The binder covers a mixed patch of the target, built from helix, strand and loop segments, in which exposed charges sit beside small greasy areas and stretches of open backbone. The target is 4,4'-diaponeurosporenoate glycosyltransferase from Actinomycetes, shown as a sequence that may be only one domain of the enzyme. The binder is a 68-residue minibinder. Every structure and every outcome described here was computed, not measured in a laboratory.

Target sequence: MSDALWVIIPAYNEEAGISDTLGALAAQQDSDFTLLVVDNGSTDDTCATIVDFAERHPEMRIHVLSEPVKGTGAAADTGMRHAIGEGAELLARTDADCLPAPDWTAQVRCGFASGLRLLSGELRPRTDEGVGRAQLLVVRAAVELASFAGRYRSGNQDPSYLGPYMMTPGCNMAITAELYIEAGGFPRTRIEDVHEDRALVNAVRTITTDYGRRRTMRVYGSQRRVKAWGIVKTLQWYADHRYRPELVDIR

Starting binder sequence: MSEFRLTRKRKIGNRRILLFRDEDGNEVIVDVIDLPDGDIEVDAISYQIDIDREELVEYFLERVREMQ

The two are predicted to dock like this:
């Protein structure tokens, strides 16, 4: 028997896109995983959509939990800890508006088989959301620039870190259950004030150097922020997380 | 407070993840940190029940001490 893999998906108001994400997981080449969706207080048809999908896919192991504390970190942490308590050895995270590549879970397992304990995957833009190719190329280049610049943020440099900073998109990462608990997990504060993915990665960096990027572990991420905010504001959000449009929550 | 039964226990290093459920199937996730002097720290996550977190922590701290 292979190690138990659980896929954790925090979700908030994703009624329009969650079916595509779930469909991408149903189509995985390696189907030996348990899927756990953690609803973060959705007010639309997100939960009903997940339940309907699960009824249509009895071959999949699909669970749904609700986390009332607003914040992607809290929802992800609840999912991770529930999965670990149920026996998960390996944990992978994507988001409810993302499309994992057909070999994503296989690549997660390959990454752990190579001896790494925390994996950072490749994030590519989705092309099916009505955003133009030129616009997507600009976003991709800007994300790569922002990832490079993140190495020089003061919060990412500290003598206690055993290895270099690694940018890890929260929507495409994987970690062993043992390391997740050892590192203290995702912080459970509200999303506006804490970057939960960066906090976890930096905690791991105080414990081990057995972490790395796996470029073949691919997820195609939503470009909704580009559509809603435009390129400039989207880049400001990724670079600093200081831009917070009033009355809009596009998590 | 509903009666909670321990349904799953997982130990990882100095931490234990405990899943408790009541008779209605509501779950509380309890994270226990075992300290060097034999003392413990407890946090409790209730995602299906609207109960004050400090009250949950106090209840499960007492419950876990009784189980030791």
């Amino acid at each position: 028997m292979s190690d138990a893999l659980w896929v954790i998906i925090p979700a908030y108001n994703e009624e329009a896109g969650i079916s595509d994400t779930l469909g991408a997981l149903a189509a995985q080449q390696d189907s030996d995983f348990t899927l756990l969706v953690v609803d973060n207080g959705s007010t639309d048809d997100t939960c009903a959509t997940i339940v309907d999908f699960a009824e249509r896919h009895p071959e999949m192991r699909i669970h749904v939990l609700s986390e009332p504390v607003k914040g992607t970190g809290a929802a992800a942490d609840t999912g991770m800890r529930h999965a670990i308590g149920e026996g998960a050895e390996l944990l992978a995270r994507t988001d409810a508006d993302c499309l994992p590549a057909p070999d994503w879970t296989a690549q997660v397992r390959c990454g752990f088989a190579s001896g790494l304990r925390l994996l950072s995957g490749e994030l590519r833009p989705r092309t099916d959301e009505g955003v133009g190719r030129a616009q997507l190329l600009v976003v991709r280049a800007a994300v790569e620039l922002a990832s490079f610049a993140g190495r020089y943020r003061s919060g990412n440099q500290d003598p206690s870190y055993l290895g270099p900073y690694m940018m890890t998109p929260g929507c495409n990462m994987a970690i062993t259950a043992e390391l997740y608990i050892e590192a203290g997990g995702f912080p459970r504060t509200r999303i506006e004030d804490v970057h939960e993915d960066r906090a976890l990665v930096n905690a791991v960096r105080t414990i081990t150097t057995d972490y790395g990027r796996r470029r073949t572990m691919r997820v195609y991420g939503s470009q909704r922020r580009v559509k809603a905010w435009g390129i400039v504001k989207t880049l400001q959000w990724y670079a600093d997380h200081r831009y917070r449009p009033e009355l809009v929550d596009i998590r | 407070m509903s009666e909670f039964r321990l349904t799953r226990k997982r130990k990882i290093g100095n931490r234990r993840i405990l899943l408790f459920r009541d008779e209605d199937g509501n779950e509380v996730i309890v994270d226990v940190i075992d300290l060097p002097d034999g003392d413990i720290e407890v946090d409790a996550i209730s995602y299906q029940i609207d109960i004050d977190r400090e009250e949950l922590v106090e209840y499960f701290l007492e419950r876990v001490r009784e189980m030791q």

On the target, the patch comprises helix residues Thr78, Arg81, His82, Ile84, Gly85, Glu86, Ala177, Glu178 and Ile181, strand residues Leu65 to Glu67, and loop residues Pro68, Gly87 to Glu89 and Arg188. The starting binder met it with four strands. Its Arg8 formed a salt bridge with target Glu86, and its Asp31 formed another with target Arg81. Its Arg10 hydrogen-bonded through its side chain to the target backbone at Ile84 and Ala88. Binder residues Ile12, Arg15, Ile17, Leu19, Ile29, Ile45 and Tyr47 supplied most of the packing. Each design below was compared with the reference, meaning the best design so far.

### Design 1: Ile17→Thr/Glu27→Ile

Two binder strand positions were substituted together. In the reference, Ile17 on strand 2 packed against target Ile181, while Glu27 on strand 3 hydrogen-bonded to target His82 and lay near the like charge of target Glu86. Predicted affinity decreased, and the reference was kept. The model gave no trustworthy placement of the pair, so no new contacts can be described. Threonine is smaller and more polar than isoleucine, and isoleucine cannot replace glutamate's hydrogen bond; either loss may have contributed.

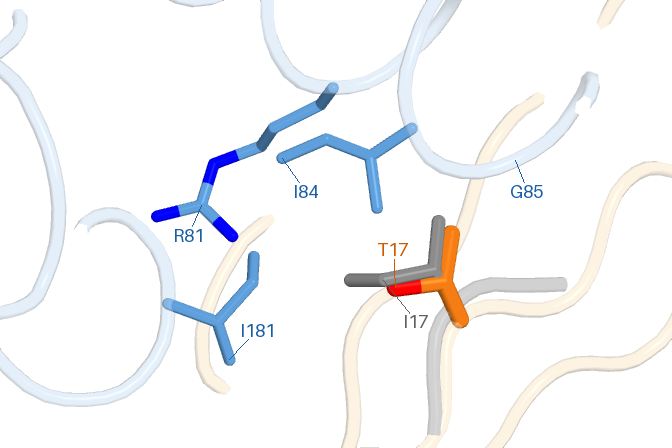
Ile17→Thr laid onto the reference pose, with the old side chain in gray, the new one in orange and target residues Arg81, Ile84, Gly85 and Ile181 in blue. Throughout, dashed lines are the polar contacts of just the one model drawn; only those that persist from model to model count as bonds in the text.

### Design 2: Ile17→Leu

This substitution exchanged one greasy side chain for another of the same size at position 17, where the binder's isoleucine rested on target Ile181. Predicted affinity was essentially unchanged, and the reference stayed in place. Leu17 packed against target Arg81 and Ile84 instead of Ile181. The likely reason is that both side chains are similarly hydrophobic, so one set of packing contacts made up for the other.

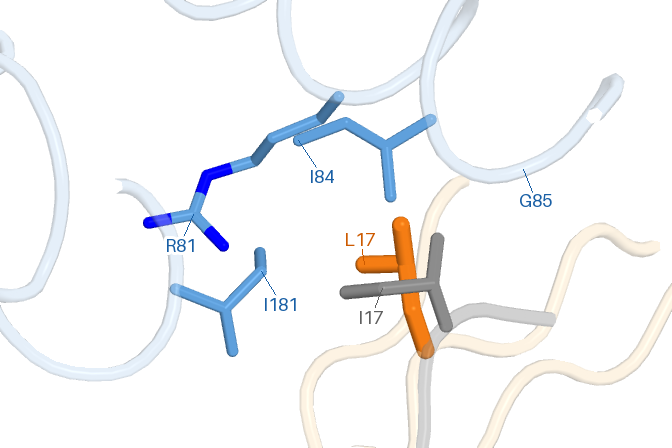
Ile17→Leu beside target residues Arg81, Ile84, Gly85 and Ile181.

### Design 3: Arg10→Tyr

Arg10, on strand 1 of the binder, hydrogen-bonded to the target backbone at Ile84 and Ala88 and also packed on Ile84. The substitution put an aromatic, uncharged side chain there. The design was predicted to bind less well than the reference, which was retained. Its interface could not be modelled with confidence, leaving the contacts of Tyr10 unknown. A plausible reason is that tyrosine, with a single polar group at its tip, could not replace both of arginine's backbone hydrogen bonds.

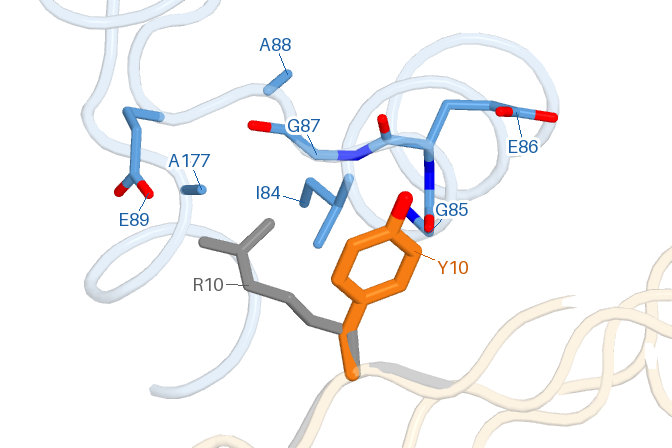
Arg10→Tyr laid onto the reference pose, near target residues Ile84 to Glu89 and Ala177.

### Design 4: Arg21→Tyr

Arg21 sat on strand 2 of the binder and only grazed target His82. Here a long, positively charged side chain gave way to an aromatic one. Predicted affinity increased, and Arg21→Tyr was carried forward into the new reference. Tyr21 made slight contact with both His82 and Glu86 of the target. Its aromatic ring may suit the neighboring histidine better than a flexible charged chain did, although contacts this light explain the gain only weakly.

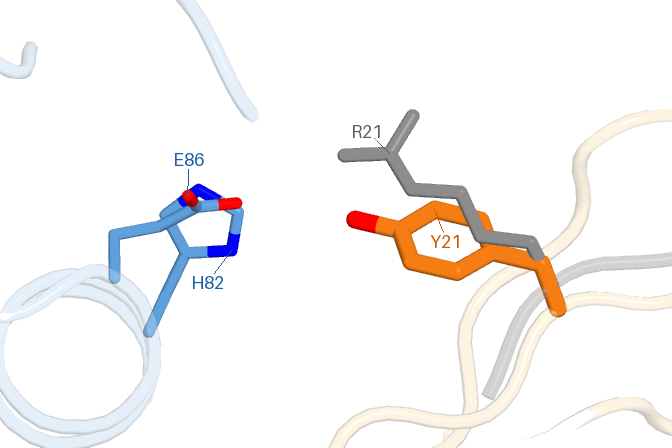
Arg21→Tyr beside target residues His82 and Glu86.

### Design 5: Arg8→Lys/Tyr21→Ser

One substitution kept a positive charge at position 8, where the binder's arginine formed a salt bridge with target Glu86. The other shortened the newly installed Tyr21, which lightly touched target His82 and Glu86. Predicted affinity decreased sharply, so neither substitution was kept. No reliable pose emerged to show what Lys8 or Ser21 did. Loss of the tyrosine's aromatic surface is one possible cause, but the pair does not separate its effect from that of the lysine.

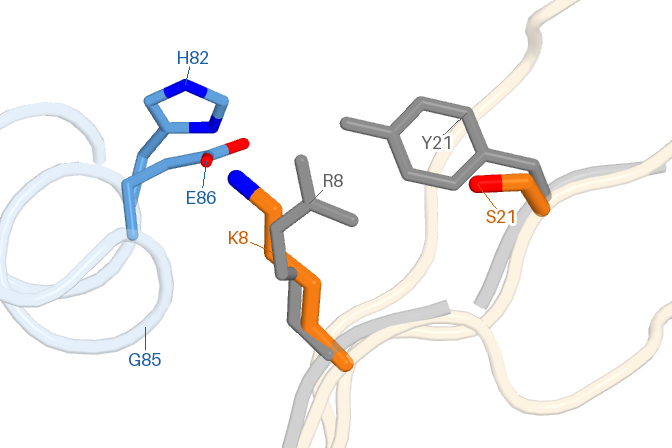
Arg8→Lys/Tyr21→Ser laid onto the reference pose, near target residues His82, Gly85 and Glu86.

### Design 6: Glu27→Gln

Glu27 of the binder hydrogen-bonded to target His82. Glutamine has nearly the same shape and remains polar, but it carries no charge. The outcome was a large decrease in predicted affinity, and Glu27 remained in the reference. The complex was not placed confidently, so whether Gln27 still reached His82 is unknown. Losing the negative charge may have weakened the pairing with histidine in this sequence, though so large a drop from so small a change remains poorly explained.

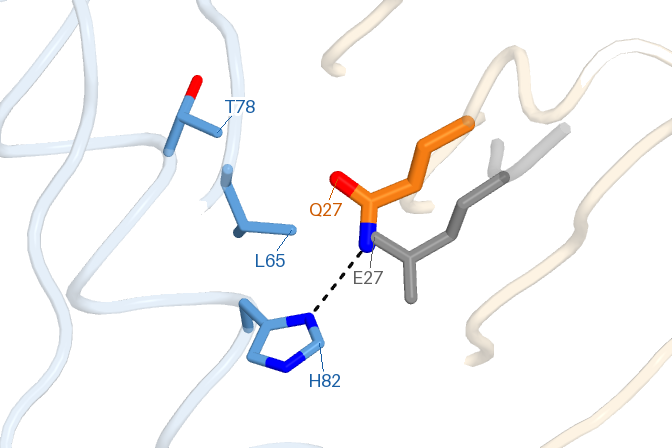
Glu27→Gln near target residues Leu65, Thr78 and His82.

### Design 7: Ile12→Met

On strand 1, Ile12 of the binder packed against Ala177, Glu178 and Ile181 of the target. Methionine is also hydrophobic, but longer and more flexible. Predicted affinity decreased, and isoleucine was retained. Met12 kept all three contacts and added one with target Ile84, so the contacts themselves do not explain the loss. The cost of holding a more flexible side chain in place is a possible reason.

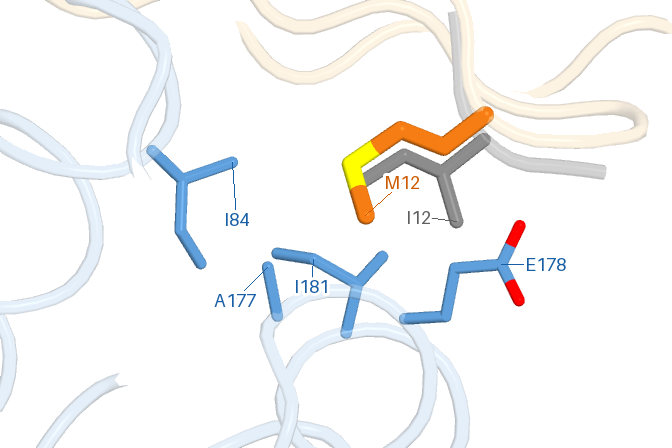
Ile12→Met beside target residues Ile84, Ala177, Glu178 and Ile181.

### Design 8: Arg10→Ile/Ile45→Tyr

The first substitution replaced the arginine that hydrogen-bonded to the target backbone at Ile84 and Ala88. The second changed Ile45, a strand 4 residue of the binder that packed on target Arg188, to a larger aromatic residue. Predicted affinity fell by a wide margin, and the reference carried on without either substitution. The new interface was too uncertain to read. Isoleucine cannot form side-chain hydrogen bonds, which may account for part of the drop; the share due to Tyr45 is unknown.

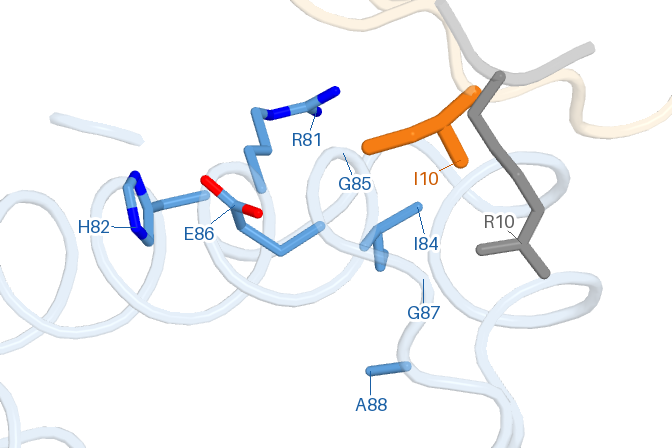
Arg10→Ile laid onto the reference pose, near target residues Arg81, His82 and Ile84 to Ala88.

### Design 9: Glu27→Leu

Position 27 was tested again, this time with a purely greasy side chain in place of the glutamate that hydrogen-bonded to target His82. The design came out with lower predicted affinity, and Glu27 was kept. Leu27 made only marginal contact with Leu65 and His82 of the target, while the binder's Arg10 gained packing on target Ile84. The likely reason is that leucine could not replace the lost hydrogen bond.

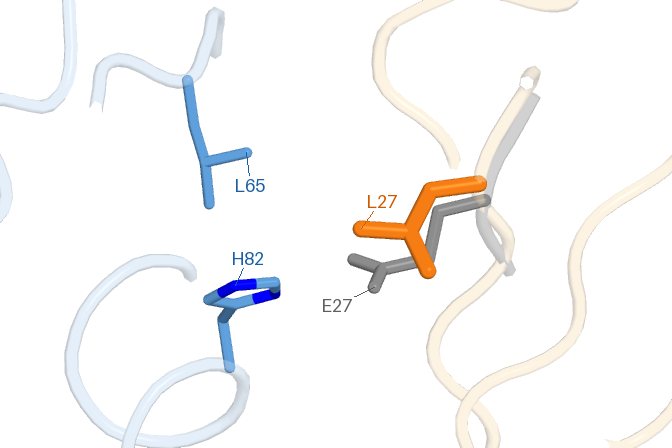
Glu27→Leu beside target residues Leu65 and His82.

### Design 10: Asp31→Gln

Asp31, on strand 3 of the binder, formed a salt bridge with target Arg81. Glutamine is longer and still polar, but neutral. A large decrease in predicted affinity followed, and the aspartate stayed. No dependable contacts could be assigned to Gln31. The loss fits the removal of a negative charge facing a positively charged arginine.

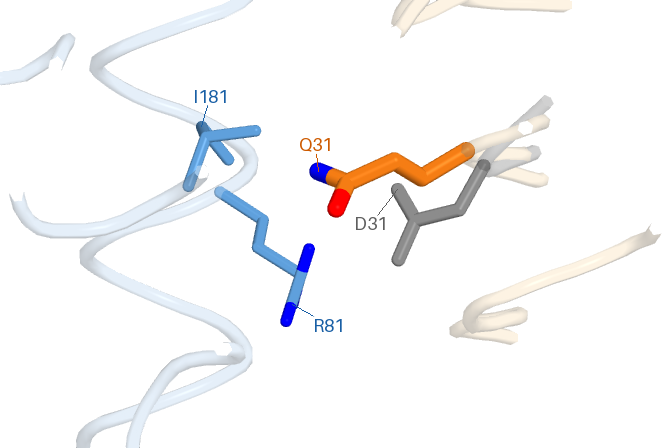
Asp31→Gln laid onto the reference pose, near target residues Arg81 and Ile181.

### Design 11: Arg15→His

Arg15 lay on strand 2 of the binder, where it packed on the greasy side chain of target Ile181. Histidine is shorter and aromatic, and usually carries less positive charge. Predicted affinity increased strongly, and Arg15→His joined Arg21→Tyr in the new reference. His15 packed on the same target residue, so the list of contacts does not show where the gain arose. A compact, less charged side chain may simply be a better partner for isoleucine.

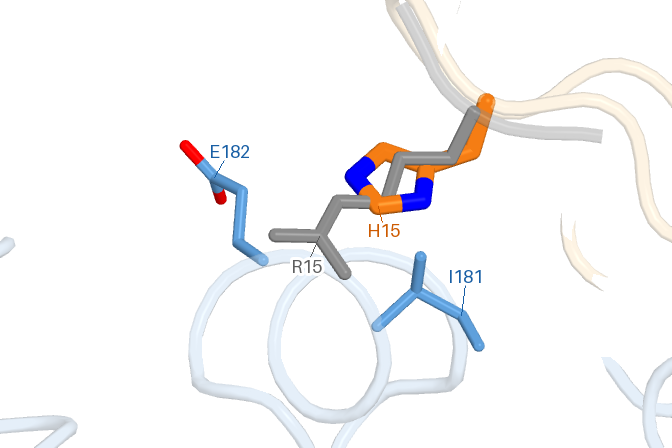
Arg15→His beside target residues Ile181 and Glu182.

### Design 12: Gln48→Glu

Gln48 sat in a binder loop and had no lasting contact with the target in the reference. The substitution added a negative charge while leaving the side chain's size almost unchanged. Predicted affinity held level, and Gln48 was retained. Glu48 made no lasting contact either, which probably explains why the added charge mattered so little.

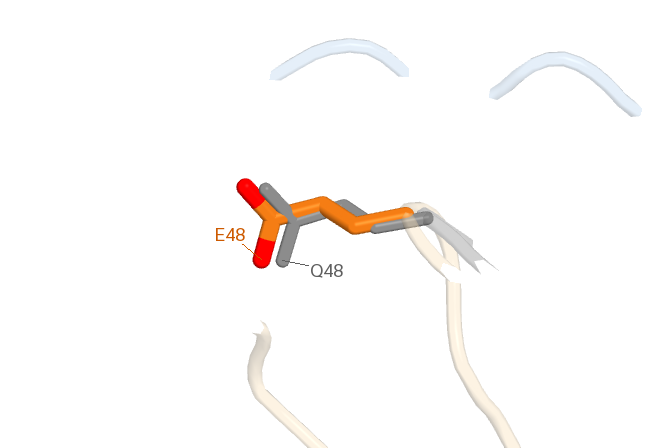
Gln48→Glu, with no target residue close enough to be drawn.

### Design 13: Glu27→Gln/Tyr47→Ser

Glutamine returned to position 27, now combined with a substitution on strand 4. In the reference, Glu27 hydrogen-bonded to target His82 but sat near the like charge of target Glu86, while Tyr47 packed broadly on target Leu65, Ser66, Glu67 and Thr78. Predicted affinity rose by a large margin, and both substitutions were carried forward. Gln27 kept the hydrogen bond to His82, whereas Ser47 only brushed Glu67 and Pro68. Relief of the repulsion near Glu86 is a plausible contribution, but the pair does not reveal which substitution mattered more.

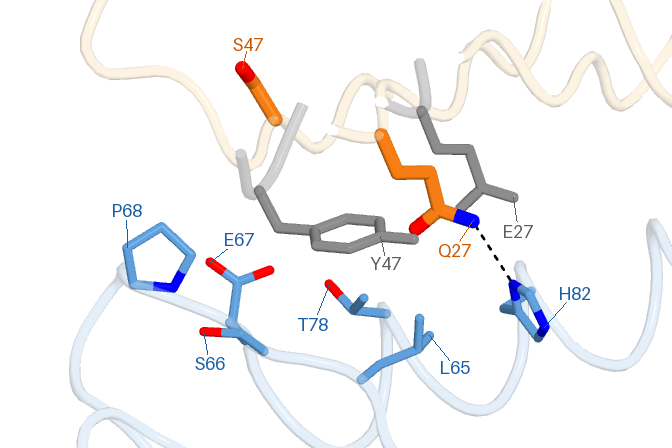
Glu27→Gln/Tyr47→Ser beside target residues Leu65 to Pro68, Thr78 and His82.

### Design 14: Arg8→Val/Ile12→Glu

Both substitutions fell on strand 1 of the binder. Arg8 packed on target Glu86 and formed a salt bridge with it; Ile12 packed on target Ala177, Glu178 and Ile181. The pair brought a severe drop in predicted affinity, and the reference was unchanged. Its binding pose was left unresolved. Valine cannot form the salt bridge, and a glutamate at position 12 would bring negative charge towards target Glu178, so both may have done harm.

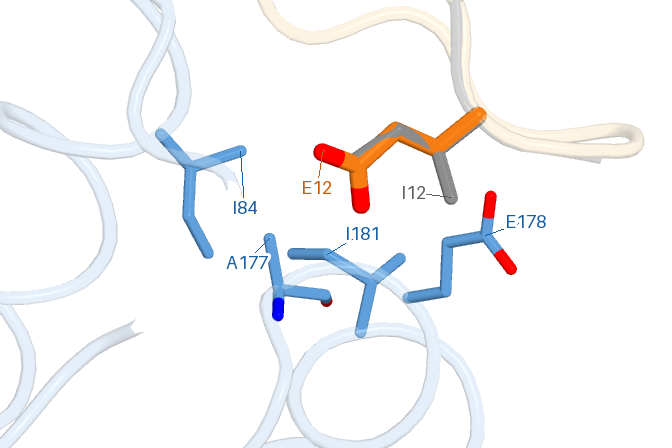
Ile12→Glu laid onto the reference pose, near target residues Ile84, Ala177, Glu178 and Ile181.

### Design 15: Arg8→Lys

Lysine was tried alone at position 8, replacing the arginine that packed on, and formed a salt bridge with, target Glu86. Predicted affinity showed no meaningful change, and Arg8 stayed in the reference. Lys8 preserved both the packing and the salt bridge. A positive charge of either kind appears to satisfy this glutamate.

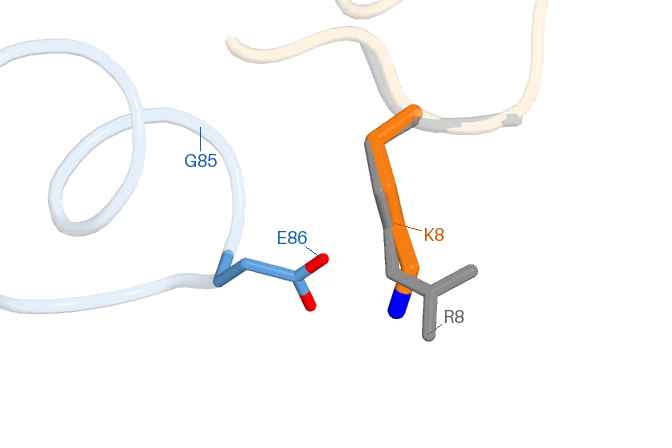
Arg8→Lys beside target residues Gly85 and Glu86.

### Design 16: Arg10→Phe/Ile29→Thr

Arg10 of the binder hydrogen-bonded to the target backbone at Ile84 and Ala88 and packed on Gly87. On strand 3, Ile29 packed on target Arg81 and His82. Replacing them with phenylalanine and threonine greatly decreased predicted affinity, and neither substitution was adopted. The new contacts could not be established. Phenylalanine has no polar group for the backbone and threonine offers less greasy surface, but their separate effects remain unknown.

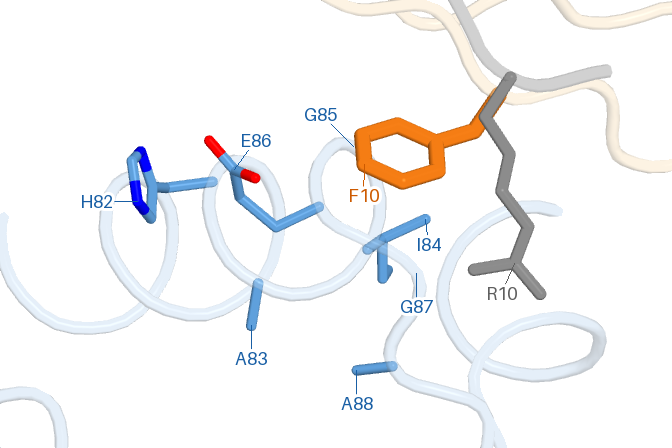
Arg10→Phe laid onto the reference pose, near target residues His82 to Ala88.

### Design 17: Gln27→Leu

Leucine was tried at position 27 once more, now replacing the glutamine that hydrogen-bonded to target His82. Predicted affinity decreased, and Gln27 was kept. Leu27 packed on target Leu65 and His82, and the binder's Ser46 gained hydrogen bonds to target Glu67 and Thr78. These gains evidently did not compensate in the model, perhaps because the polar link to His82 was lost.

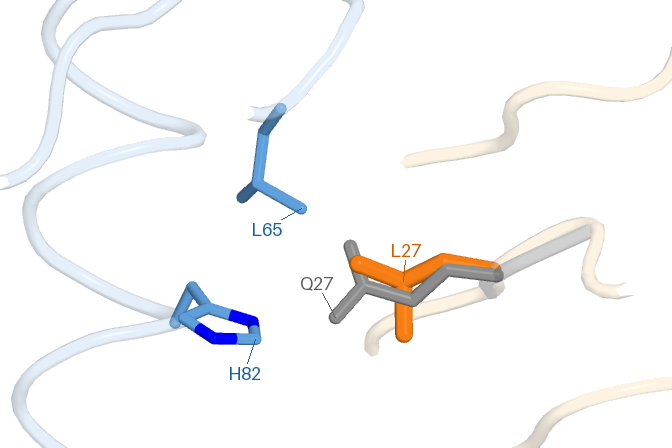
Gln27→Leu beside target residues Leu65 and His82.

### Design 18: Asp31→Glu/Ser47→Val

Asp31 held its salt bridge with target Arg81, and Ser47 skimmed target Glu67 and Pro68. The substitutions lengthened the acid and made position 47 greasy. Predicted affinity dropped steeply, and the reference was retained. Glu31 still formed the salt bridge, but Val47 had no lasting contact and the whole binder shifted on the target. The longer acid may have disturbed the fit, though the valine could equally be responsible.

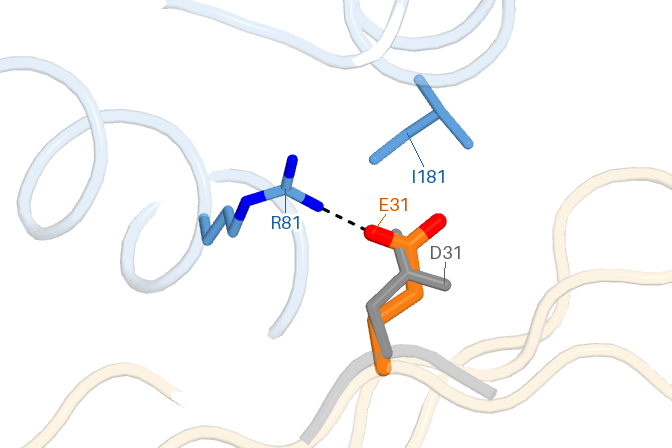
Asp31→Glu beside target residues Arg81 and Ile181.

### The final design

The best design overall was design 13. It carried Arg15→His, Arg21→Tyr, Glu27→Gln and Tyr47→Ser, and its predicted affinity was far higher than that of the starting binder.

Final binder sequence: MSEFRLTRKRKIGNHRILLFYDEDGNQVIVDVIDLPDGDIEVDAISSQIDIDREELVEYFLERVREMQ

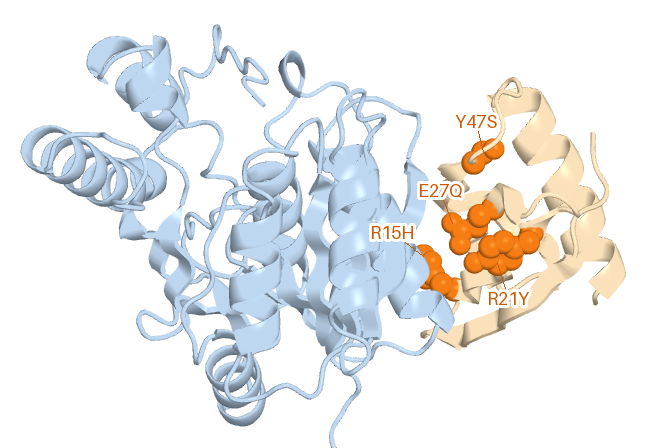
The whole final complex, with the target in pale blue, the binder in pale orange and the side chains that differ from the start as orange spheres.

### What this target wants from a binder

The predictions favor a binder that matches the target's charges and reaches its open backbone. Position 8 needs a positive side chain for target Glu86, and lysine served as well as arginine in the final background. Position 10 favors arginine, which hydrogen-bonds to the backbone at Ile84 and Ala88: tyrosine alone was worse, and isoleucine and phenylalanine failed in pairs. Position 31 favors aspartate opposite target Arg81. Neutral glutamine was much worse there, while glutamate was tested only alongside another substitution.

Between these polar anchors, the predictions favor compact greasy contacts. Isoleucine suits position 12 better than methionine, and position 17 accepts isoleucine or leucine. Histidine at position 15 was strongly preferred to arginine beside target Ile181, and tyrosine was favored over arginine at position 21. Ile29 packs on target Arg81 and His82, but its replacement was never tested alone.

Position 27 calls for a polar side chain that hydrogen-bonds to target His82; leucine was worse in both backgrounds. Glutamine there depended on context, failing by itself early on but belonging to the best design alongside Ser47. At position 47, broad tyrosine packing proved unnecessary, although the benefit of serine was not isolated. Gln48 hydrogen-bonds to the target backbone at Ser66 in the final model, yet glutamate was neutral there in an earlier background.

The main things to avoid are losing the charges at positions 8 and 31, replacing Arg10 with a greasy or aromatic residue, and assuming that more contacts mean stronger predicted binding.